Q: How can a binder grip a surface where exposed aromatic rings lie among acidic side chains and loop backbone that needs hydrogen-bond partners?

A: That is the problem posed by this site on a cupin domain-containing protein from Vibrio. Every structure and effect on binding discussed here is computed, not measured.

Q: The target sequence is: MNKHITMHLDNLTSYLKDKPSAEFEPLGFKGWRGRAVEASGLFTFMFDIAPDSEPYPLHTDHSAWLAYVIKGSGTLLGGTEPEDVTCEAKFQAGDYITFDPSTPHAWRNDKVSTQILFMKVA

The starting minibinder, our first reference, is: DEEFVRFLANPRWRENIRNVFEFFIEMLRENGLEGLSRDELMDVFIQYFRVVFHFLNERELRILFRYYLEYLRQGDRVFEMTREELREFVRQ

Predicted complex (target, then binder):
Amino acid sequence: MNKHITMHLDNLTSYLKDKPSAEFEPLGFKGWRGRAVEASGLFTFMFDIAPDSEPYPLHTDHSAWLAYVIKGSGTLLGGTEPEDVTCEAKFQAGDYITFDPSTPHAWRNDKVSTQILFMKVA
Amino acid sequence: DEEFVRFLANPRWRENIRNVFEFFIEMLRENGLEGLSRDELMDVFIQYFRVVFHFLNERELRILFRYYLEYLRQGDRVFEMTREELREFVRQ
């Protein structure tokens, strides 16, 4: 069971608390699960992508995001229309990916187990 | 709003939305949450779907909740809205 550990300050004394973290939920595409944790004005989201996952279609987020590839590899796809890919970039474990606000994108997995952590200001 | 309309009109996303709406309905049933008020249901919906549709903001999730209520009322016909009908739906 994953934990959510929080450091607190009370009367100038630091202390720790923890609780169970959110579990991965199916995202409705084969092989895609996600989970989110929101705290201290930050929203984080994590993809857990199975090797047999189907492509994740074009979508857009109004917020800027920072992402880090924890494991695996794949292809980030760009374009302004659902079926018109205009650019792509390969990614692998250890890569950072940043998204400007309102940048349409889609994902394709390399048939390997892949995990990506995303962060934004809530 | 045009990006959100594009999302709702995308055939791949429409298939996904139907599936995750059914997942949500089953989650409510399995947890004994079938008697919620509209406001309570919206709160549970937003908490559930802010994970599933992490790329949507709260305003879009509230519109998606109205879309879910239409799905409950008219079933799969909600997915037959034209792009123009979706623009009007999103505006209200």
């Amino acid at each position: 069971m994953n934990k959510h550990i929080t450091m607190h300050l009370d009367n100038l004394t630091s202390y720790l608390k923890d609780k169970p973290s959110a579990e991965f939920e199916p995202l409705g595409f084969k092989g895609w699960r996600g989970r989110a944790v929101e705290a201290s004005g930050l929203f984080t989201f994590m993809f857990d992508i199975a090797p047999d996952s189907e492509p994740y279609p074009l979508h857009t987020d109004h917020s800027a995001w920072l992402a880090y590839v924890i494991k695996g590899s794949g292809t980030l796809l760009g374009g302004t229309e659902p079926e018109d890919v205009t650019c792509e970039a390969k990614f692998q474990a250890g890569d950072y990916i940043t998204f400007d606000p309102s940048t349409p994108h889609a994902w394709r997995n390399d048939k390997v187990s892949t995990q990506i952590l995303f962060m934004k200001v809530a | 709003d045009e990006e959100f309309v594009r999302f709702l009109a995308n055939p791949r996303w429409r298939e996904n939305i139907r599936n995750v709406f059914e997942f949500f309905i089953e989650m409510l049933r399995e947890n004994g949450l079938e008697g919620l008020s509209r406001d309570e249901l919206m709160d549970v919906f937003i908490q559930y779907f802010r994970v599933v549709f992490h790329f949507l903001n709260e305003r879009e999730l509230r519109i998606l909740f109205r879309y879910y209520l239409e799905y409950l009322r008219q079933g799969d016909r909600v997915f037959e809205m034209t792009r123009e009908e979706l623009r009007e739906f999103v505006r209200q």

What happens with the binder substitutions N10M and R12A?

A: The pair is predicted to be neutral, so the reference stays. On helix 2, alanine gives up R12's salt bridge to target E54 and hydrogen bond to the P55 backbone. Loop residue M10 settles against target L58 and P82, perhaps compensating.

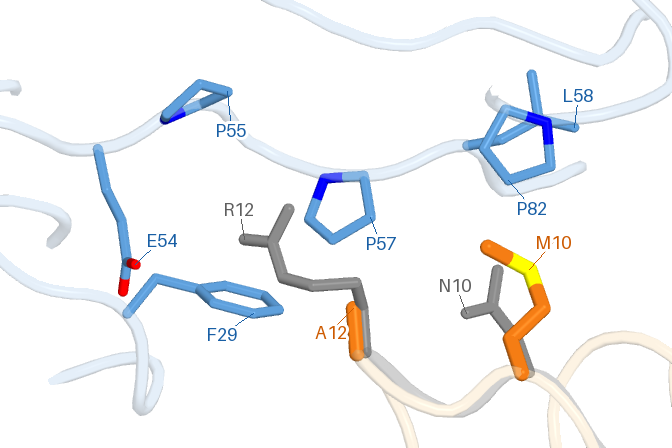
R12A and N10M near target E54, P55, L58 and P82, with old side chains gray, new ones orange and target residues blue. Here and below, any dashes link polar atoms that lie close in one sampled model; the text goes by what most predictions agree on, which may be fewer bonds.

Q: What about V20H and V52R?

A: They are predicted to boost binding, and this mutant becomes the reference. Both valines only graze the target. H20, on helix 2, hydrogen-bonds to the target's L27 backbone, while R52, on helix 3, forms a salt bridge with target E25. Longer polar side chains apparently reach partners valine cannot, though neither earns separate credit.

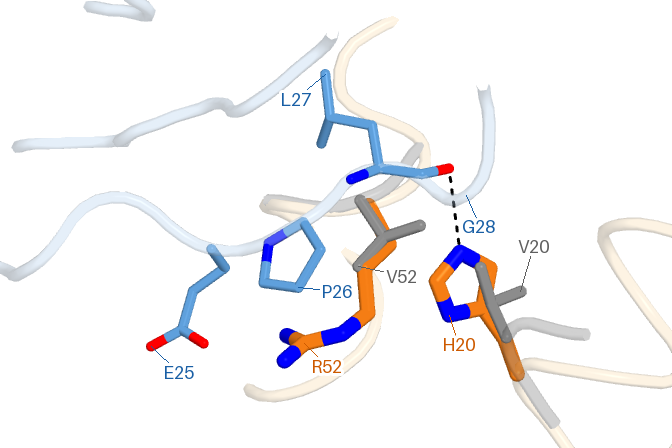
V52R and V20H beside target E25, P26, L27 and G28.

Q: And R6N with R50M?

A: The mutant scores level with the reference and is not kept. On helix 1, N6 loses R6's hydrogen bond to the target's T80 backbone. On helix 3, M50 still lies against target F43 without bridging to E38, suggesting that salt bridge is dispensable.

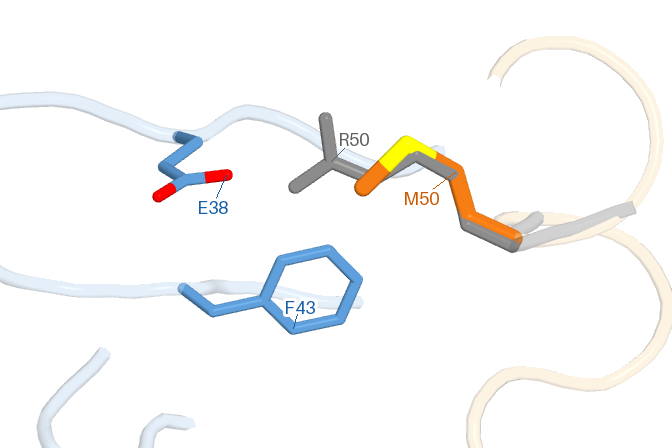
R50M with target E38 and F43.

Q: How do Q74E and E80G fare?

A: The modelled interface improves, and both join the reference. Neither position, on helices 4 and 5, touches the target consistently before or after. Binder E3 gains contact with target H62, but the contacts do not clearly explain the improvement.

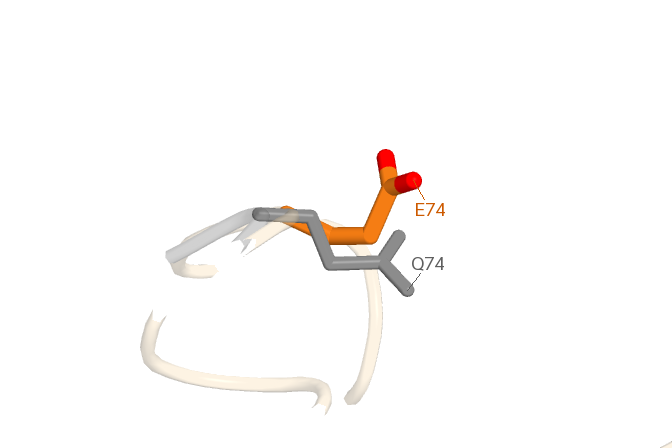
Q74E, with no target residue near enough to draw.

Q: What do E3K and E60K do?

A: They are predicted to diminish binding and are dropped. K3, on helix 1, trades target H62 for P104, while K60, on helix 4, loses the hydrogen bond to H62. That histidine may prefer acidic neighbours, which can accept its hydrogen bonds.

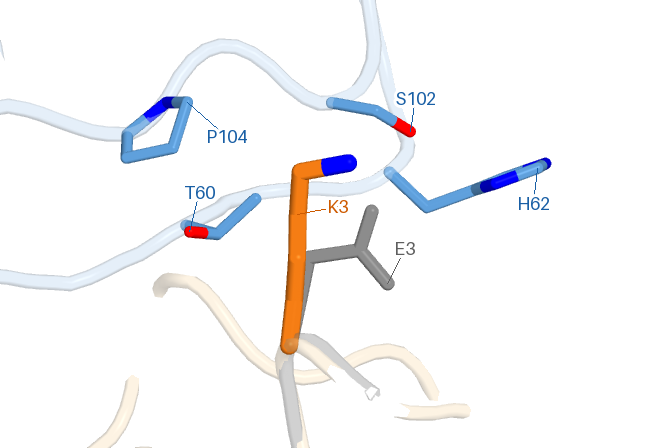
E3K among target T60, H62 and P104.

Q: And R50N with V51Q?

A: This mutant scores below the reference. On helix 3, Q51 gains hydrogen bonds to the target backbone at E23 and G34. However, N50 loses target E38 and scarcely reaches F43, and binder H20 loses its backbone bond. The new polar contacts apparently cannot cover those losses.

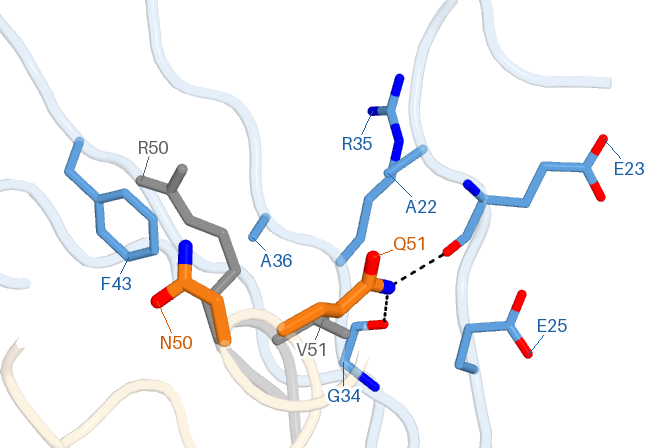
V51Q and R50N near target E23, G34 and F43.

Q: What about W13T and R50H?

A: The mutant comes out far behind in the prediction. It cannot be placed reliably, so its contacts are unknown. In the reference, W13 on helix 2 nestles among target F29, Y56, P57 and H59 and hydrogen-bonds to the L58 backbone. Threonine probably cannot fill that space, though R50H may contribute.

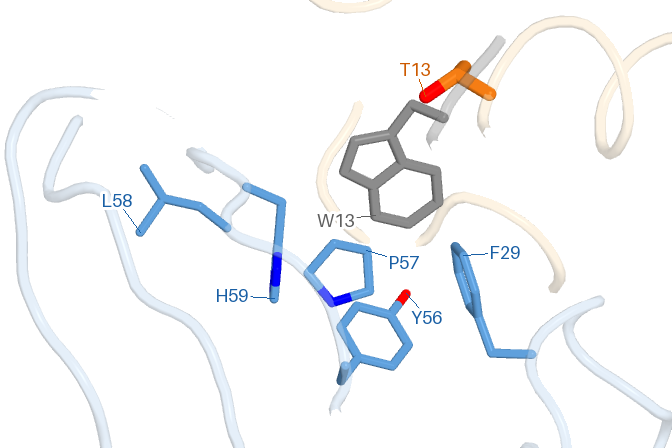
W13T with target F29, Y56, P57, L58 and H59.

Q: How about E3M and N57R?

A: The modelled interface deteriorates. Loop residue R57 gains a hydrogen bond to target H62, but M3 leaves that histidine, touching target T60 and P104. Reaching H62 from elsewhere does not appear sufficient.

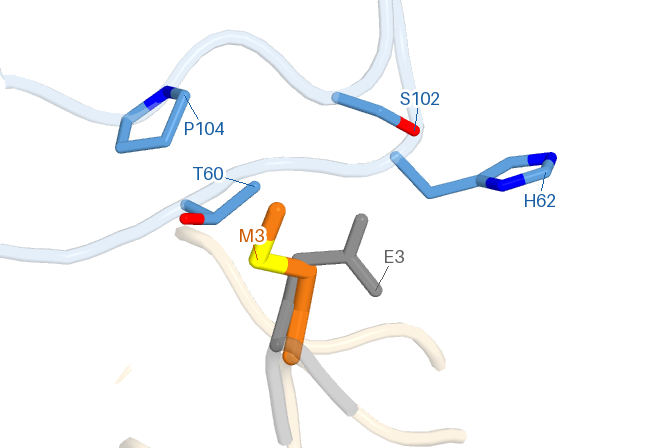
E3M beside target T60, H62 and P104.

Q: And E3L with R83Y?

A: The pair is predicted to be deleterious. L3 keeps target T60 but loses H62, and uncharged Y83, on helix 6, forfeits the salt bridge to target E81. Either loss could be responsible.

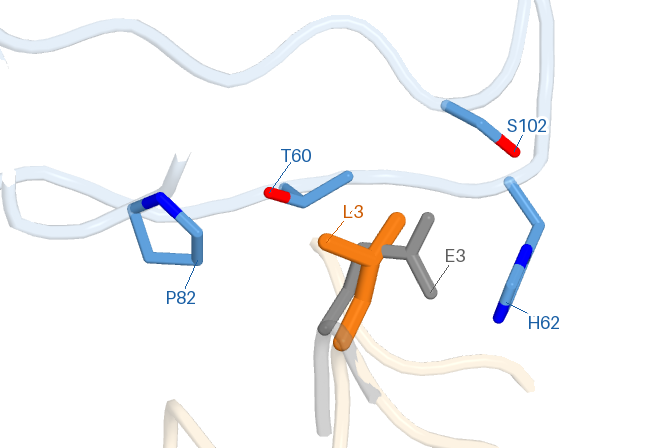
E3L near target T60 and H62.

Q: What follows from R52P and R83E?

A: The mutant scores below the reference. The salt bridges to target E25 and E81 vanish, along with the bonds from binder R6 and H20 to the target backbone. Proline may also distort helix 3, and E83 may be repelled by target E81.

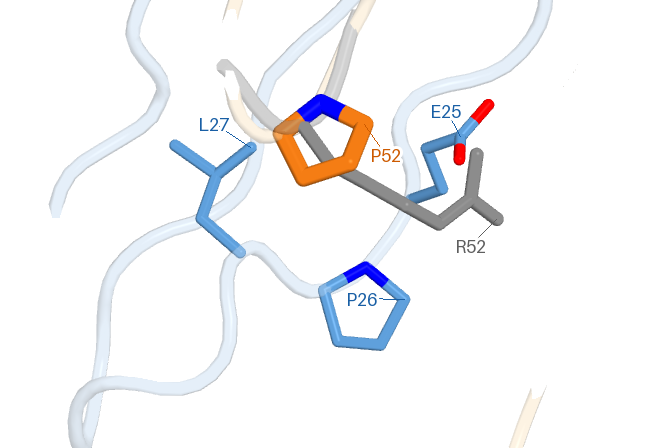
R52P with target E25, P26 and L27.

Q: What about D1H and W13V?

A: They are predicted to diminish binding sharply. The binder's first residue has no lasting contact in either form, whereas V13 retains only target P57 among tryptophan's partners. Losing the broad indole ring and its hydrogen-bond donor is the likelier cause.

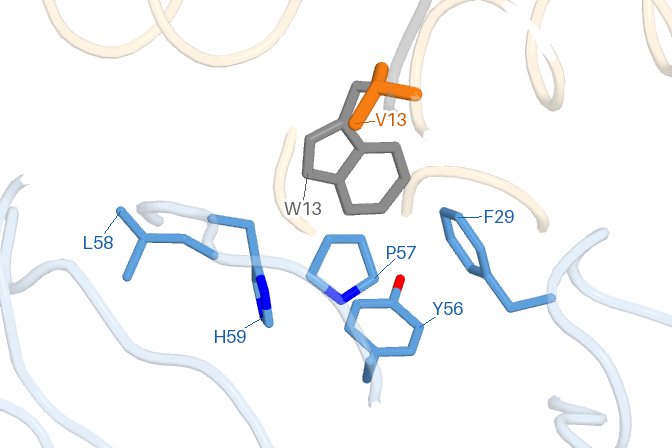
W13V among target F29, Y56, P57 and H59.

Q: And R12E with R50N?

A: This mutant comes out behind in the prediction. E12 still touches target P57, and N50 target F43, but the salt bridges to E54 and E38 are gone. Earlier neutral mutants also lack one or the other bridge, so repulsion from target E54 or asparagine's polarity beside F43 may matter more.

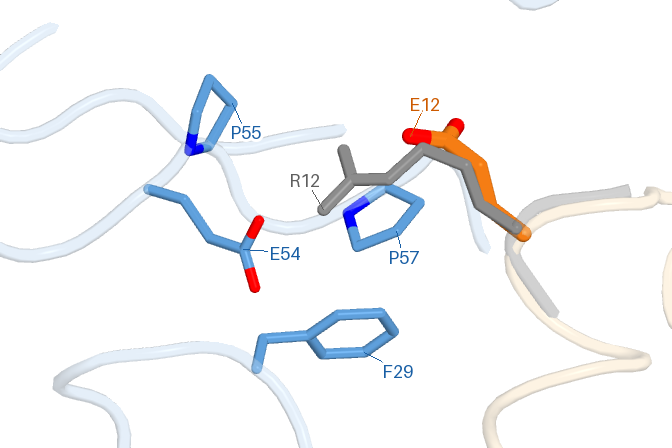
R12E near target E54, P55 and P57.

Q: How do N16M and E60R fare?

A: The modelled interface deteriorates severely. On helix 2, M16 rests against target G28 and F29 but cannot replace asparagine's hydrogen bond to the L27 backbone. R60 loses the bond to target H62, and binder E3 slips off that histidine too. Nonpolar contact seems a poor exchange for these bonds.

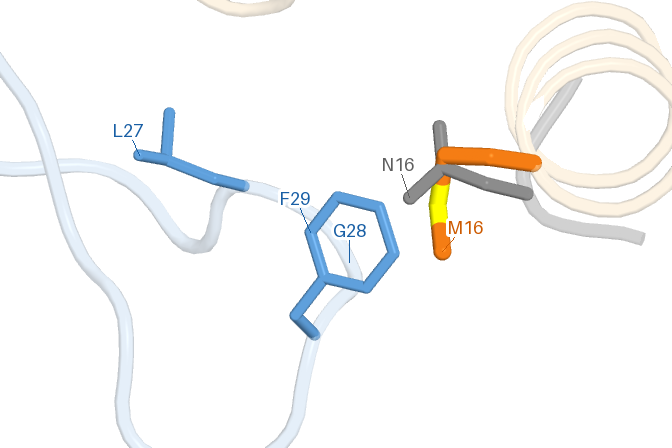
N16M beside target L27, G28 and F29.

Q: What about R6L and F55A?

A: The mutant scores far below the reference. L6 loses R6's hold on the target's T80 backbone and E81 carboxylate. In the loop after helix 3, A55 keeps target D61 but loses H59, probably for want of a ring. New hydrogen bonds from binder E3 to target H62 and S102 do not rescue it.

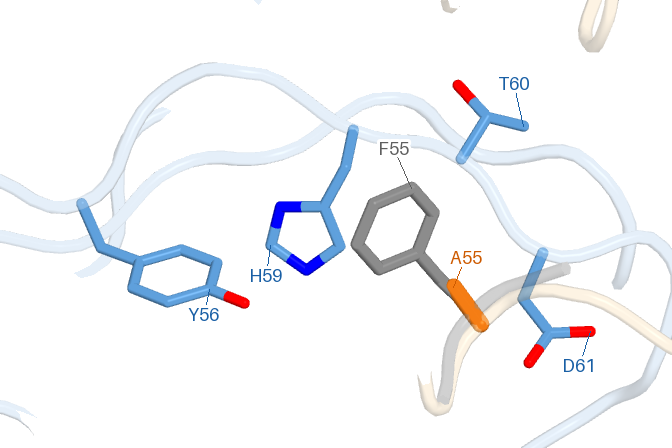
F55A with target H59, T60 and D61.

Q: And R6Q with R52G?

A: They are predicted to be strongly deleterious. Q6 hydrogen-bonds to target E81 in place of the salt bridge and loses T80, while G52 loses target E25. Since a neutral mutant also replaces R6, suspicion falls more on glycine, which removes a charge and may loosen helix 3.

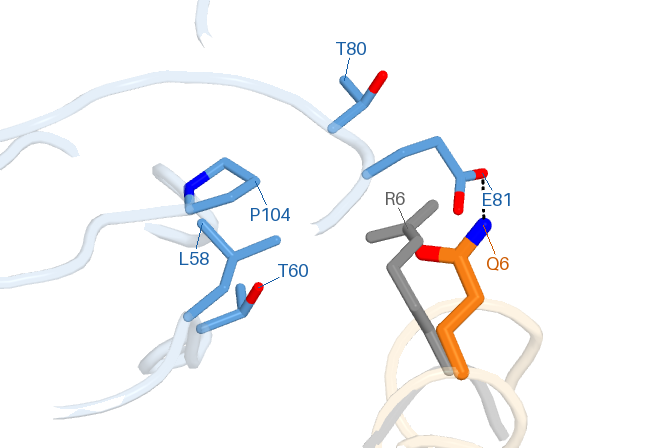
R6Q near target T80 and E81.

Q: What do F23A and H54F do?

A: They are predicted to be neutral and are not kept. Position 23, on helix 2, stays off the interface. Loop residue F54 keeps histidine's contacts with target F45 and F47 and adds W65, so this aromatic patch seems to accept either ring.

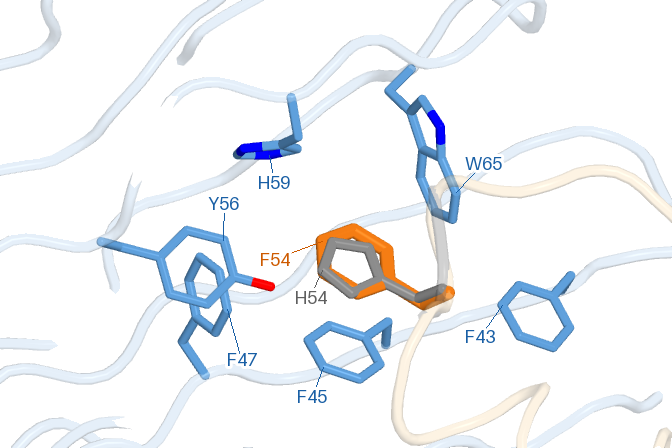
H54F among target F45, F47 and W65.

Q: How about R52Y and F55R?

A: The mutant comes out far behind in the prediction. No dependable binding arrangement emerges, leaving the explanation tentative. Tyrosine cannot form R52's salt bridge with target E25, and R55 replaces the ring beside target H59 with a flexible, charged chain.

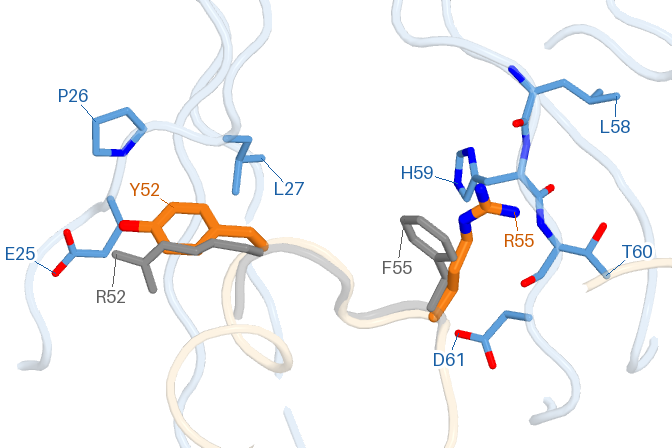
R52Y and F55R overlaid on the reference pose, near target E25, H59 and D61.

Q: And R50Y with E60I?

A: They are predicted to diminish binding. Y50 contacts target A36 and F43 but loses E38, while I60 cannot hydrogen-bond to target H62. Given the neutral mutant containing R50M, position 60 is the likelier culprit, although tyrosine's bulk could matter.

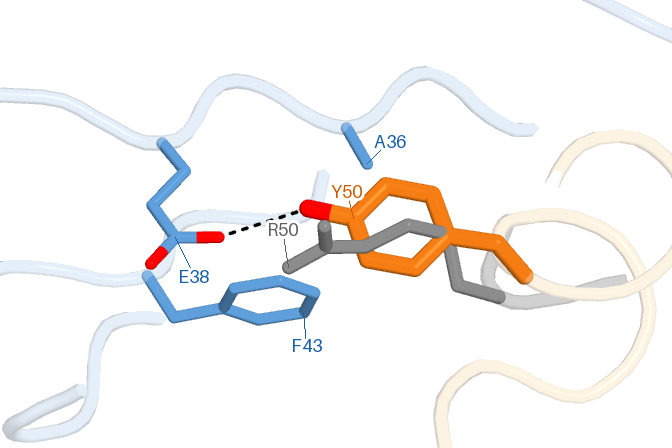
R50Y beside target A36, E38 and F43.

Q: Which design is best overall?

A: The reference carrying V20H, V52R, Q74E and E80G. It scores far above the start, with a confidently predicted interface.

Its sequence is: DEEFVRFLANPRWRENIRNHFEFFIEMLRENGLEGLSRDELMDVFIQYFRVRFHFLNERELRILFRYYLEYLREGDRVFGMTREELREFVRQ

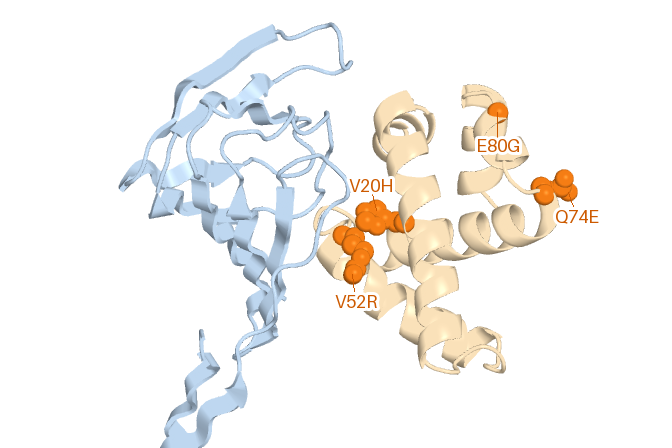
The final complex, with the target pale blue, the binder pale orange and side chains that differ from the start as orange spheres.

Q: What does this target want from a binder?

A: Because substitutions come in pairs, individual roles are inferences. The predictions favor large aromatic side chains at binder positions 13 and 55: tryptophan among target F29, Y56, P57 and H59, and phenylalanine against H59. Histidine or phenylalanine serves at binder position 54.

Around these, they favor hydrogen-bonding N16 and H20 for the target's L27 backbone, arginine at 52 for target E25, and glutamates at 3 and 60 beside target H62. Binder arginines 6, 12, 50 and 83 also meet target carboxylates, though the first three appear replaceable in some pairings.

The predictions disfavor shrinking the aromatic anchors, putting glycine or proline at 52, placing acids opposite target acids, and swapping the glutamates near target H62 for basic or hydrophobic residues.